# A nanobody against a phenylalanine loop and its neighboring helices

A phenylalanine sits in a loop of the target, just after a glycine and close to a helix bearing several glutamates. It offers a binder an aromatic ring with backbone groups on one side and negative charge on the other. The target is an acylphosphatase from Verrucomicrobiota, and the binder is a nanobody of 125 residues.

Target sequence: MKAVQVFYEGRVQGVGFRYSVRQIAKGFNVTGWVRNLADGRVELQVSGEAEEVSAFLEGIRQSDLGSLIKKESENALATPPDSRCATGGGFGRDQSARQQ

Starting nanobody: QVQLVESGGGLVQAGGSLRLSCAASGRLPINMFMGWFRQAPGKEREFVAAIRLIGGSTYYADSVKGRFTISRDNAKNTVYLQMNSLKPEDTAVYYCAARSGPNTGGMREEEVDYWGQGTQVTVSS

Computed backbone of the complex, before any changes:
Amino acid sequence: MKAVQVFYEGRVQGVGFRYSVRQIAKGFNVTGWVRNLADGRVELQVSGEAEEVSAFLEGIRQSDLGSLIKKESENALATPPDSRCATGGGFGRDQSARQQ
Amino acid sequence: QVQLVESGGGLVQAGGSLRLSCAASGRLPINMFMGWFRQAPGKEREFVAAIRLIGGSTYYADSVKGRFTISRDNAKNTVYLQMNSLKPEDTAVYYCAARSGPNTGGMREEEVDYWGQGTQVTVSS
């Protein structure tokens, strides 16, 4: 299990970045969310098996989104993201449904 | 559209080796698995091996573990199946196969999105 927070800087807002990340995520066994930040960055929080998380992040870089990213910053998370906490940006299996 | 073209099949003596190639044309999905199935006469088509193009994870049927190696050349959109220590039971038509979608630990026949035409491998005793 690996959980990370990633910040993307560049031409990442207003260009369908969040939508594209969610579509890419469908190809991987990962759970999380993606959102725009007021400072112009995009925040991704994602969890899954380490190989899956690494493959997903590489998939984002290899996609058309890769050319829009000028800087990518990764931090470890102590707690996996809850896909229901995202304002429309969630993806993956909703493990949080058991908590409702 | 993705098209798959196999090559490298042929006749080989038991204990020998062959290397199959599968070249994919077109734009590949980000999360594509490529691999091989085989079908002997009168039998169902069975999974042999697969590789996830992103990250390079490999998966093998138990019957070929330790003898077959799947690998890729991402620059050419080509996967290879190195078949060593071949047995007469390996005789079959080998089909390149590809699918997209989440990792399921390999490739099931019903998940396959694209098939190659097949290449005959014959292992003489």

Every structure and effect described here is computed, from a model's assessment of the predicted interface, and none is measured. Numbering runs sequentially along each chain and follows no antibody scheme.

The phenylalanine is the target's F28, and all three of the nanobody's binding loops approach it: CDR1 with N31, CDR2 with R52 and CDR3 with P102. Nearby, the binder's I30 and I54 lie along the target's helix, and its R27 forms a salt bridge with the target's D64. Each step makes one swap in the nanobody and is compared with the working design, the best so far.

## The polar edge at N29, E51 and E52

The first step is N103T, in CDR3, where the asparagine's backbone forms a hydrogen bond with the target's N29. The swap is predicted to be deleterious. Threonine only grazes the target's N29 and E52, and the hydrogen bond is gone, although the binder's R52 gains a contact with A55. Branching next to the backbone may disturb the local shape of the loop.

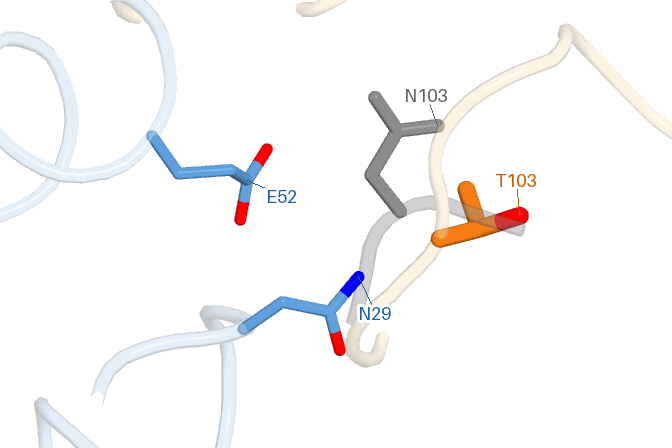
N103T beside the target's N29 and E52, with the old side chain in gray, the new one in orange and target residues in blue. Dashes in these pictures mark polar contacts in a single prediction; some don't hold up in repeat predictions, and the text doesn't count them.

S57D replaces a CDR2 serine that is hydrogen bonded to the target's E51. This too is predicted to be deleterious. Aspartate brings a negative charge close to both E51 and E52 of the target, so repulsion is the likely cause. The binder's R52 again picks up A55, while its N31 loses a hydrogen bond to the target's G27 and its P102 draws away from that glycine.

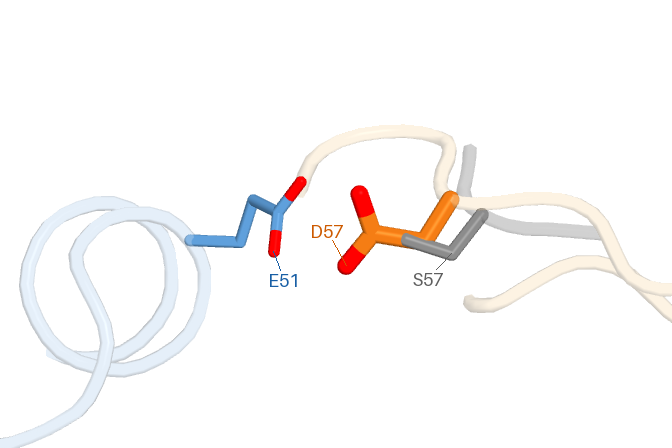
S57D next to the target's E51.

## Around the ring of F28

The binder's R52 rests against F28 and forms a salt bridge with the target's E52. Swapping it, in R52Y, is predicted to be strongly deleterious. The model finds no dependable arrangement of the two proteins, so no new contacts can be described. Tyrosine could in principle lie against a ring, but it has no positive charge to offer the glutamate.

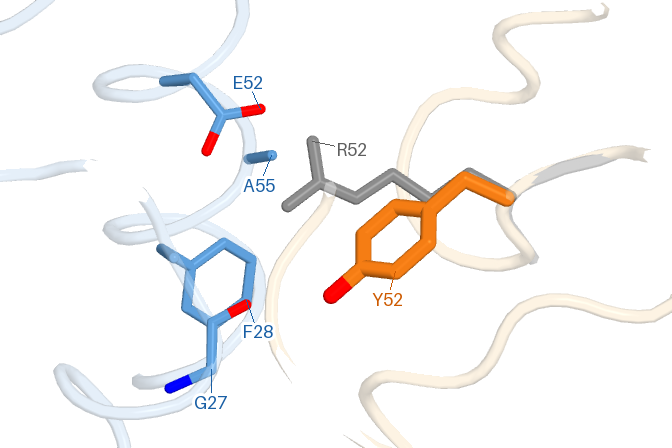
R52Y laid onto the earlier design's pose, with the target's G27, F28, E52 and A55.

N31Q lengthens a CDR1 side chain that touches F28 and hydrogen bonds to the backbone of the target's G27. The predicted effect is deleterious. Glutamine stays in contact with G27 and F28 but makes no such bond, and its extra methylene may be more than this space comfortably holds.

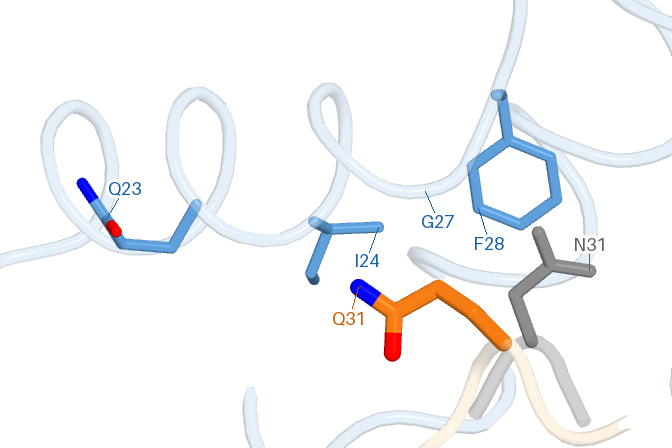
N31Q among the target's Q23, I24, G27 and F28.

In CDR3, P102 lies against the target's G27 and F28. P102S is predicted to be highly deleterious, and the variant cannot be placed on the target with confidence. Proline both supplies a compact nonpolar surface and restricts the backbone, and serine probably substitutes for neither role.

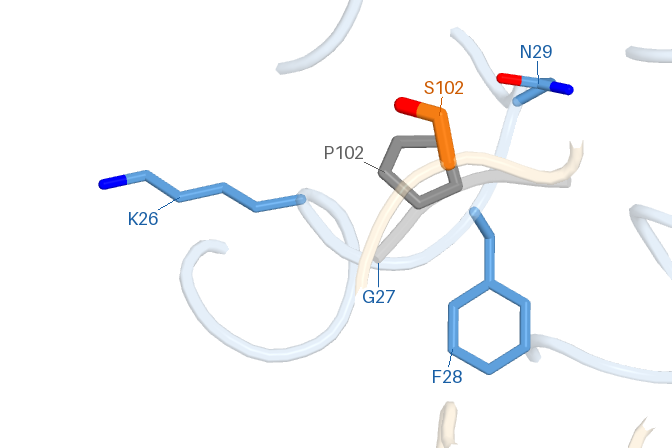
P102S superimposed on the earlier design's pose, near the target's K26, G27, F28 and N29.

## CDR2 along the acidic helix

S57I returns to the serine that hydrogen bonds with the target's E51. The swap is predicted to be beneficial, and it enters the working design. Isoleucine lies against E51, and the binder's R52 now forms a salt bridge with that glutamate as well as with E52. A glutamate has a nonpolar stem beneath its charged tip, so isoleucine may cover the stem while leaving the tip to the arginine. Aspartate at the same position offers little such surface and the same charge as the target.

In this new working design, the binder's I30 also reaches F28, I54 reaches Q62, and N103 hydrogen bonds with the target's E52. N31 touches G27 without a hydrogen bond, and P102 sits more lightly on the target.

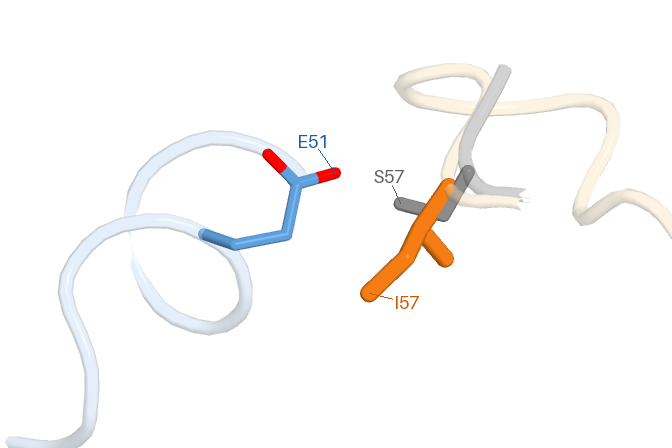
S57I alongside the target's E51.

I54L changes only the branching of a side chain that lies on the target's A55, E58 and Q62. The prediction is nonetheless strongly deleterious. Leucine keeps E58 but trades A55 and Q62 for F28, and the binder's I30 loses its own contact with that ring. Moving the branch one carbon outward seems to spoil the fit along the helix.

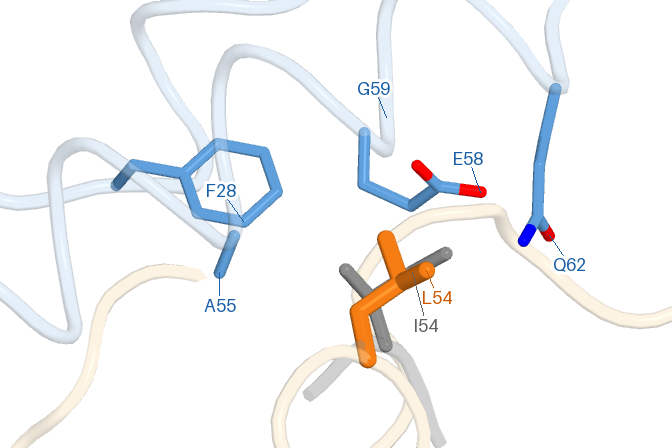
I54L with the target's F28, A55, E58, G59 and Q62.

The adjacent swap, G55T, adds a side chain to a glycine that only brushes the target's E51. It is predicted to be severely deleterious. Threonine meets the target's A55, but the binder's I54 loses that contact, I30 leaves F28, and N103 gives up its hydrogen bond to the target's E52. The added bulk may displace its neighbor, or the loop may need a backbone shape that glycine adopts more easily.

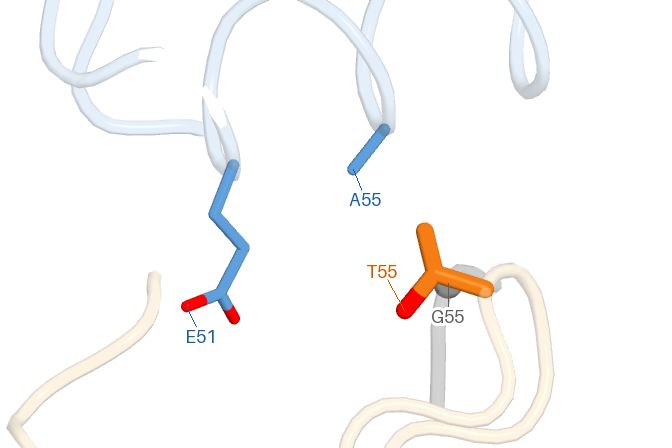
G55T near the target's E51 and A55.

## The loop from K26 to N29 and its borders

In the working design, the binder's R52 touches F28 and pairs with the target's E51 and E52. R52N is predicted to be strongly deleterious, with no credible pose emerging. Asparagine is polar, but it is short and uncharged, and presumably cannot span the ring and the two carboxylates.

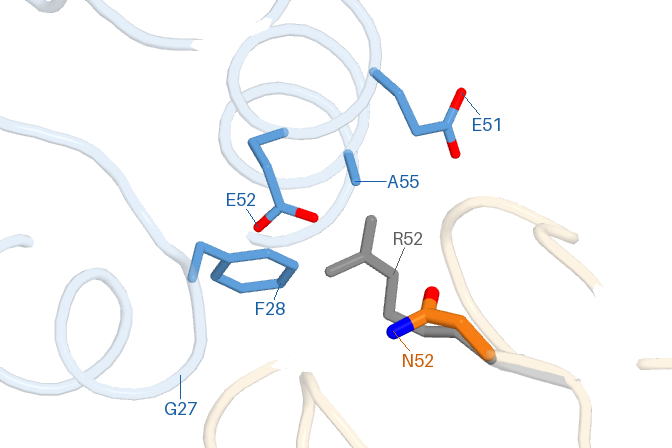
R52N laid onto the earlier design's pose, with the target's G27, F28, E51, E52 and A55.

P102Y puts a large aromatic group in place of a proline that skims the target's K26, G27, F28 and N29. A large deleterious effect is predicted. Tyrosine contacts the target's K26 and R98, and its backbone hydrogen bonds with that of K26. The binder's I30 gains I24 and Q62, and R52 gains a hydrogen bond to the G27 backbone. However, I30 and N31 both leave F28, and R52 loses its salt bridge with E51.

The new contacts apparently do not compensate for those given up. Taken with P102S, the result suggests that proline's shape matters more than its light touch would imply.

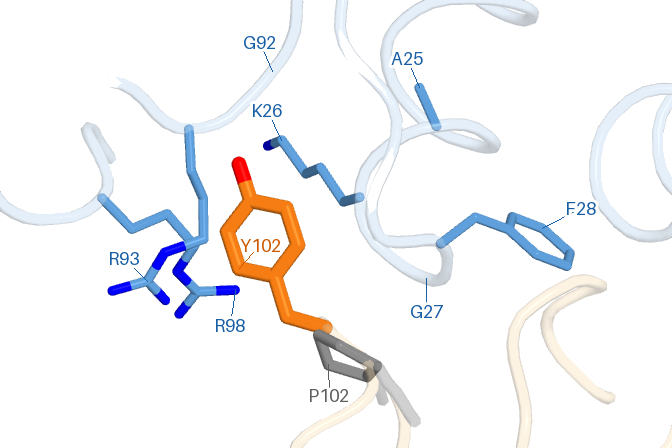
P102Y with the target's A25, K26, G27, F28, G92, R93 and R98.

R52E reverses the charge of the arginine that links F28 with the target's E51 and E52. The swap is predicted to be highly deleterious, and the placement of the nanobody becomes uncertain. A carboxylate here would face two others. Since the uncharged tyrosine and asparagine also fare very poorly, the loss of arginine's charge and reach is the likely common cause.

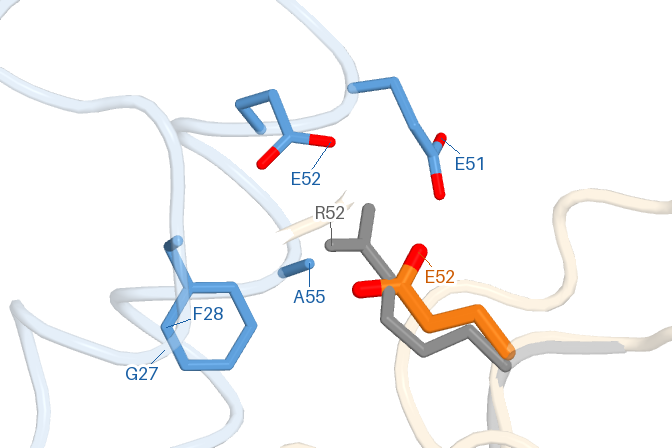
R52E superimposed on the earlier design's pose, near the target's G27, F28, E51, E52 and A55.

In CDR1, I30 contacts the target's F28, G59 and S63. For I30T, the predicted outcome is strongly deleterious. Threonine retains only a faint contact with G59. It is branched like isoleucine but smaller and more polar, so it probably leaves the space between ring and helix underfilled.

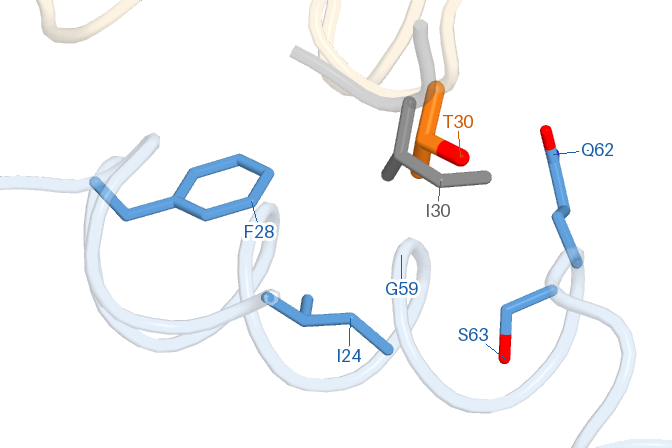
I30T among the target's I24, F28, G59, Q62 and S63.

G101L introduces a bulky nonpolar side chain at a CDR3 glycine that lies just within reach of the target's G27. It is predicted to be severely deleterious, and no reliable complex results. So slight an original contact does not explain the effect, which may arise within the nanobody's own loop.

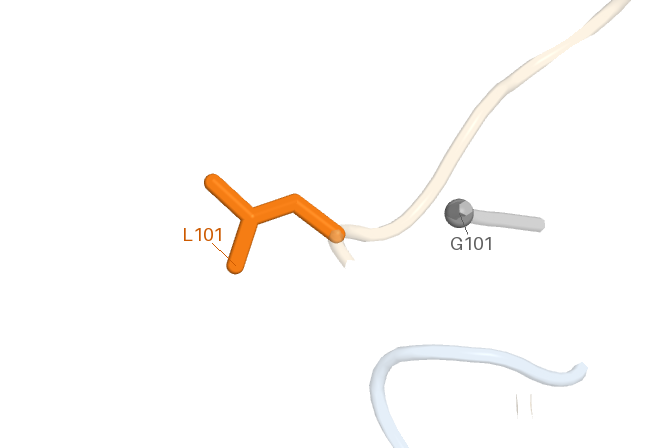
G101L, with no target residue close enough to be drawn.

G101H tries a polar ring at the same glycine, on the fringe of the target's G27. Again the prediction is strongly deleterious, and again the pose is unresolved. Two different chemistries give the same result, which suggests that CDR3 needs glycine's small size or backbone freedom just before the proline.

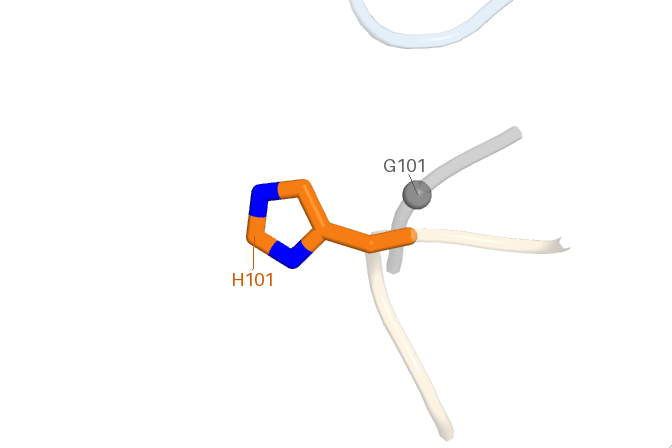
G101H laid onto the earlier design's pose, with no target residue near enough to be drawn.

## Contacts on either side of F28

The binder's N103 makes a backbone hydrogen bond with the target's N29 and a further hydrogen bond with its E52. Shortening it, in N103S, is predicted to be highly deleterious. Serine keeps the bond to N29 but loses the one to E52. The binder's P102 settles against F28, while R52 loses its salt bridge with E51. Serine is probably too short to take asparagine's place in this polar network.

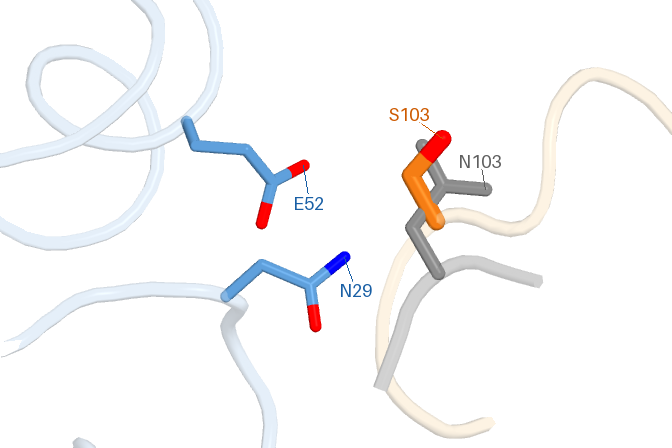
N103S beside the target's N29 and E52.

N31D exchanges an amide for a carboxylate of nearly the same shape, at a position touching the target's G27 and F28. This swap is predicted to be beneficial and joins S57I in the working design. Aspartate keeps the same partners, and the binder's I30 extends its contacts to Q62. The comparison with glutamine suggests that a short side chain suits the position, but the contacts do not explain why the charge helps.

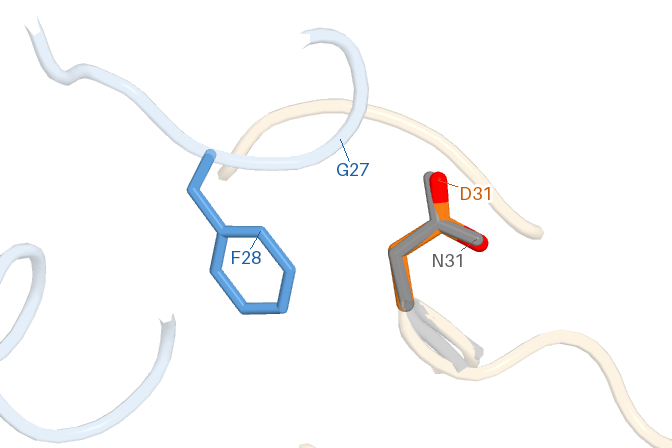
N31D against the target's G27 and F28.

I54V trims a carbon from the isoleucine lying on the target's A55, E58 and Q62. The predicted effect is neutral, and the working design keeps isoleucine. Valine holds A55 and E58 and touches G59 in place of Q62, while the binder's I30 shifts from F28 to I24.

Valine and isoleucine both branch at the beta carbon and leucine does not, so that shape may be what keeps the side chain on A55. Because I30 leaves F28 here at no evident cost, that loss alone is unlikely to account for the leucine result.

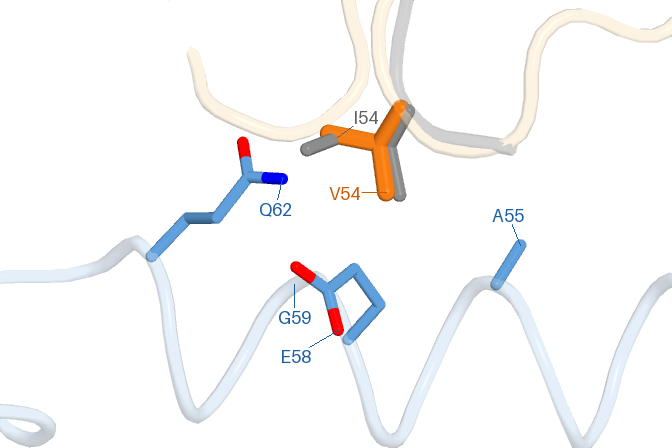
I54V with the target's A55, E58, G59 and Q62.

N103Q lengthens the asparagine that hydrogen bonds with the target's N29 and E52. It is predicted to be strongly deleterious. As with serine, the backbone bond to N29 survives and P102 moves onto F28, but the bond to the target's E52 and the salt bridge from R52 to E51 both disappear. Shorter, branched and longer replacements all fall behind asparagine, which points to a need for its particular length and shape.

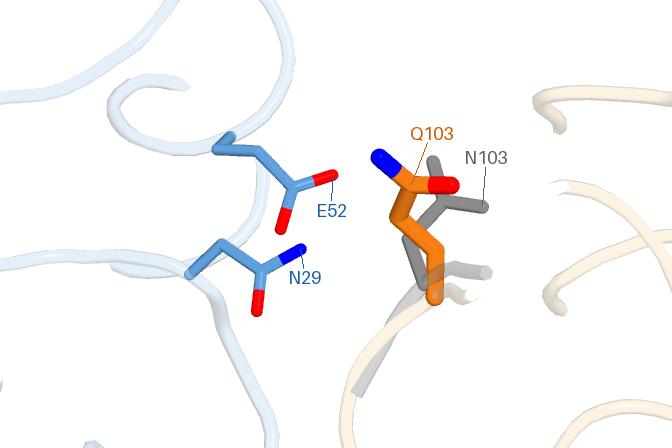
N103Q beside the target's N29 and E52.

## What the site asks of a binder

The best design overall is N31D+S57I, which is predicted to be far better than the starting nanobody and has a confidently modelled interface.

Final nanobody: QVQLVESGGGLVQAGGSLRLSCAASGRLPIDMFMGWFRQAPGKEREFVAAIRLIGGITYYADSVKGRFTISRDNAKNTVYLQMNSLKPEDTAVYYCAARSGPNTGGMREEEVDYWGQGTQVTVSS

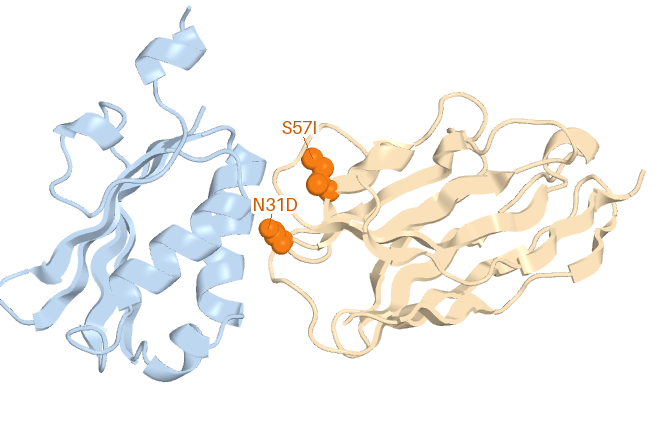
The whole final complex, with the target in pale blue, the binder in pale orange and the side chains that differ from the start as orange spheres.

The predictions favor a binder that surrounds the target's F28 while pairing with the glutamates beside it. Arginine at binder position 52 does both, touching the ring and forming salt bridges with E51 and E52. Asparagine is preferred at 103, where it hydrogen bonds with the target's N29 and E52, and isoleucine at 57, against E51.

Along the helix, the predictions favor nonpolar side chains of a specific shape: isoleucine at binder position 30, reaching from F28 to G59, Q62 and S63, and isoleucine or valine at 54, over A55 and E58. Beside the target's G27, they favor a short side chain at 31, with aspartate the best of those tried, and proline at 102.

They disfavor negative charge at binder positions 52 and 57, facing the glutamates, as well as leucine at 54 and a smaller polar residue at 30. They also favor leaving the glycines at 55 and 101 in place: although these hardly meet the target, every side chain tried there carries a large predicted cost.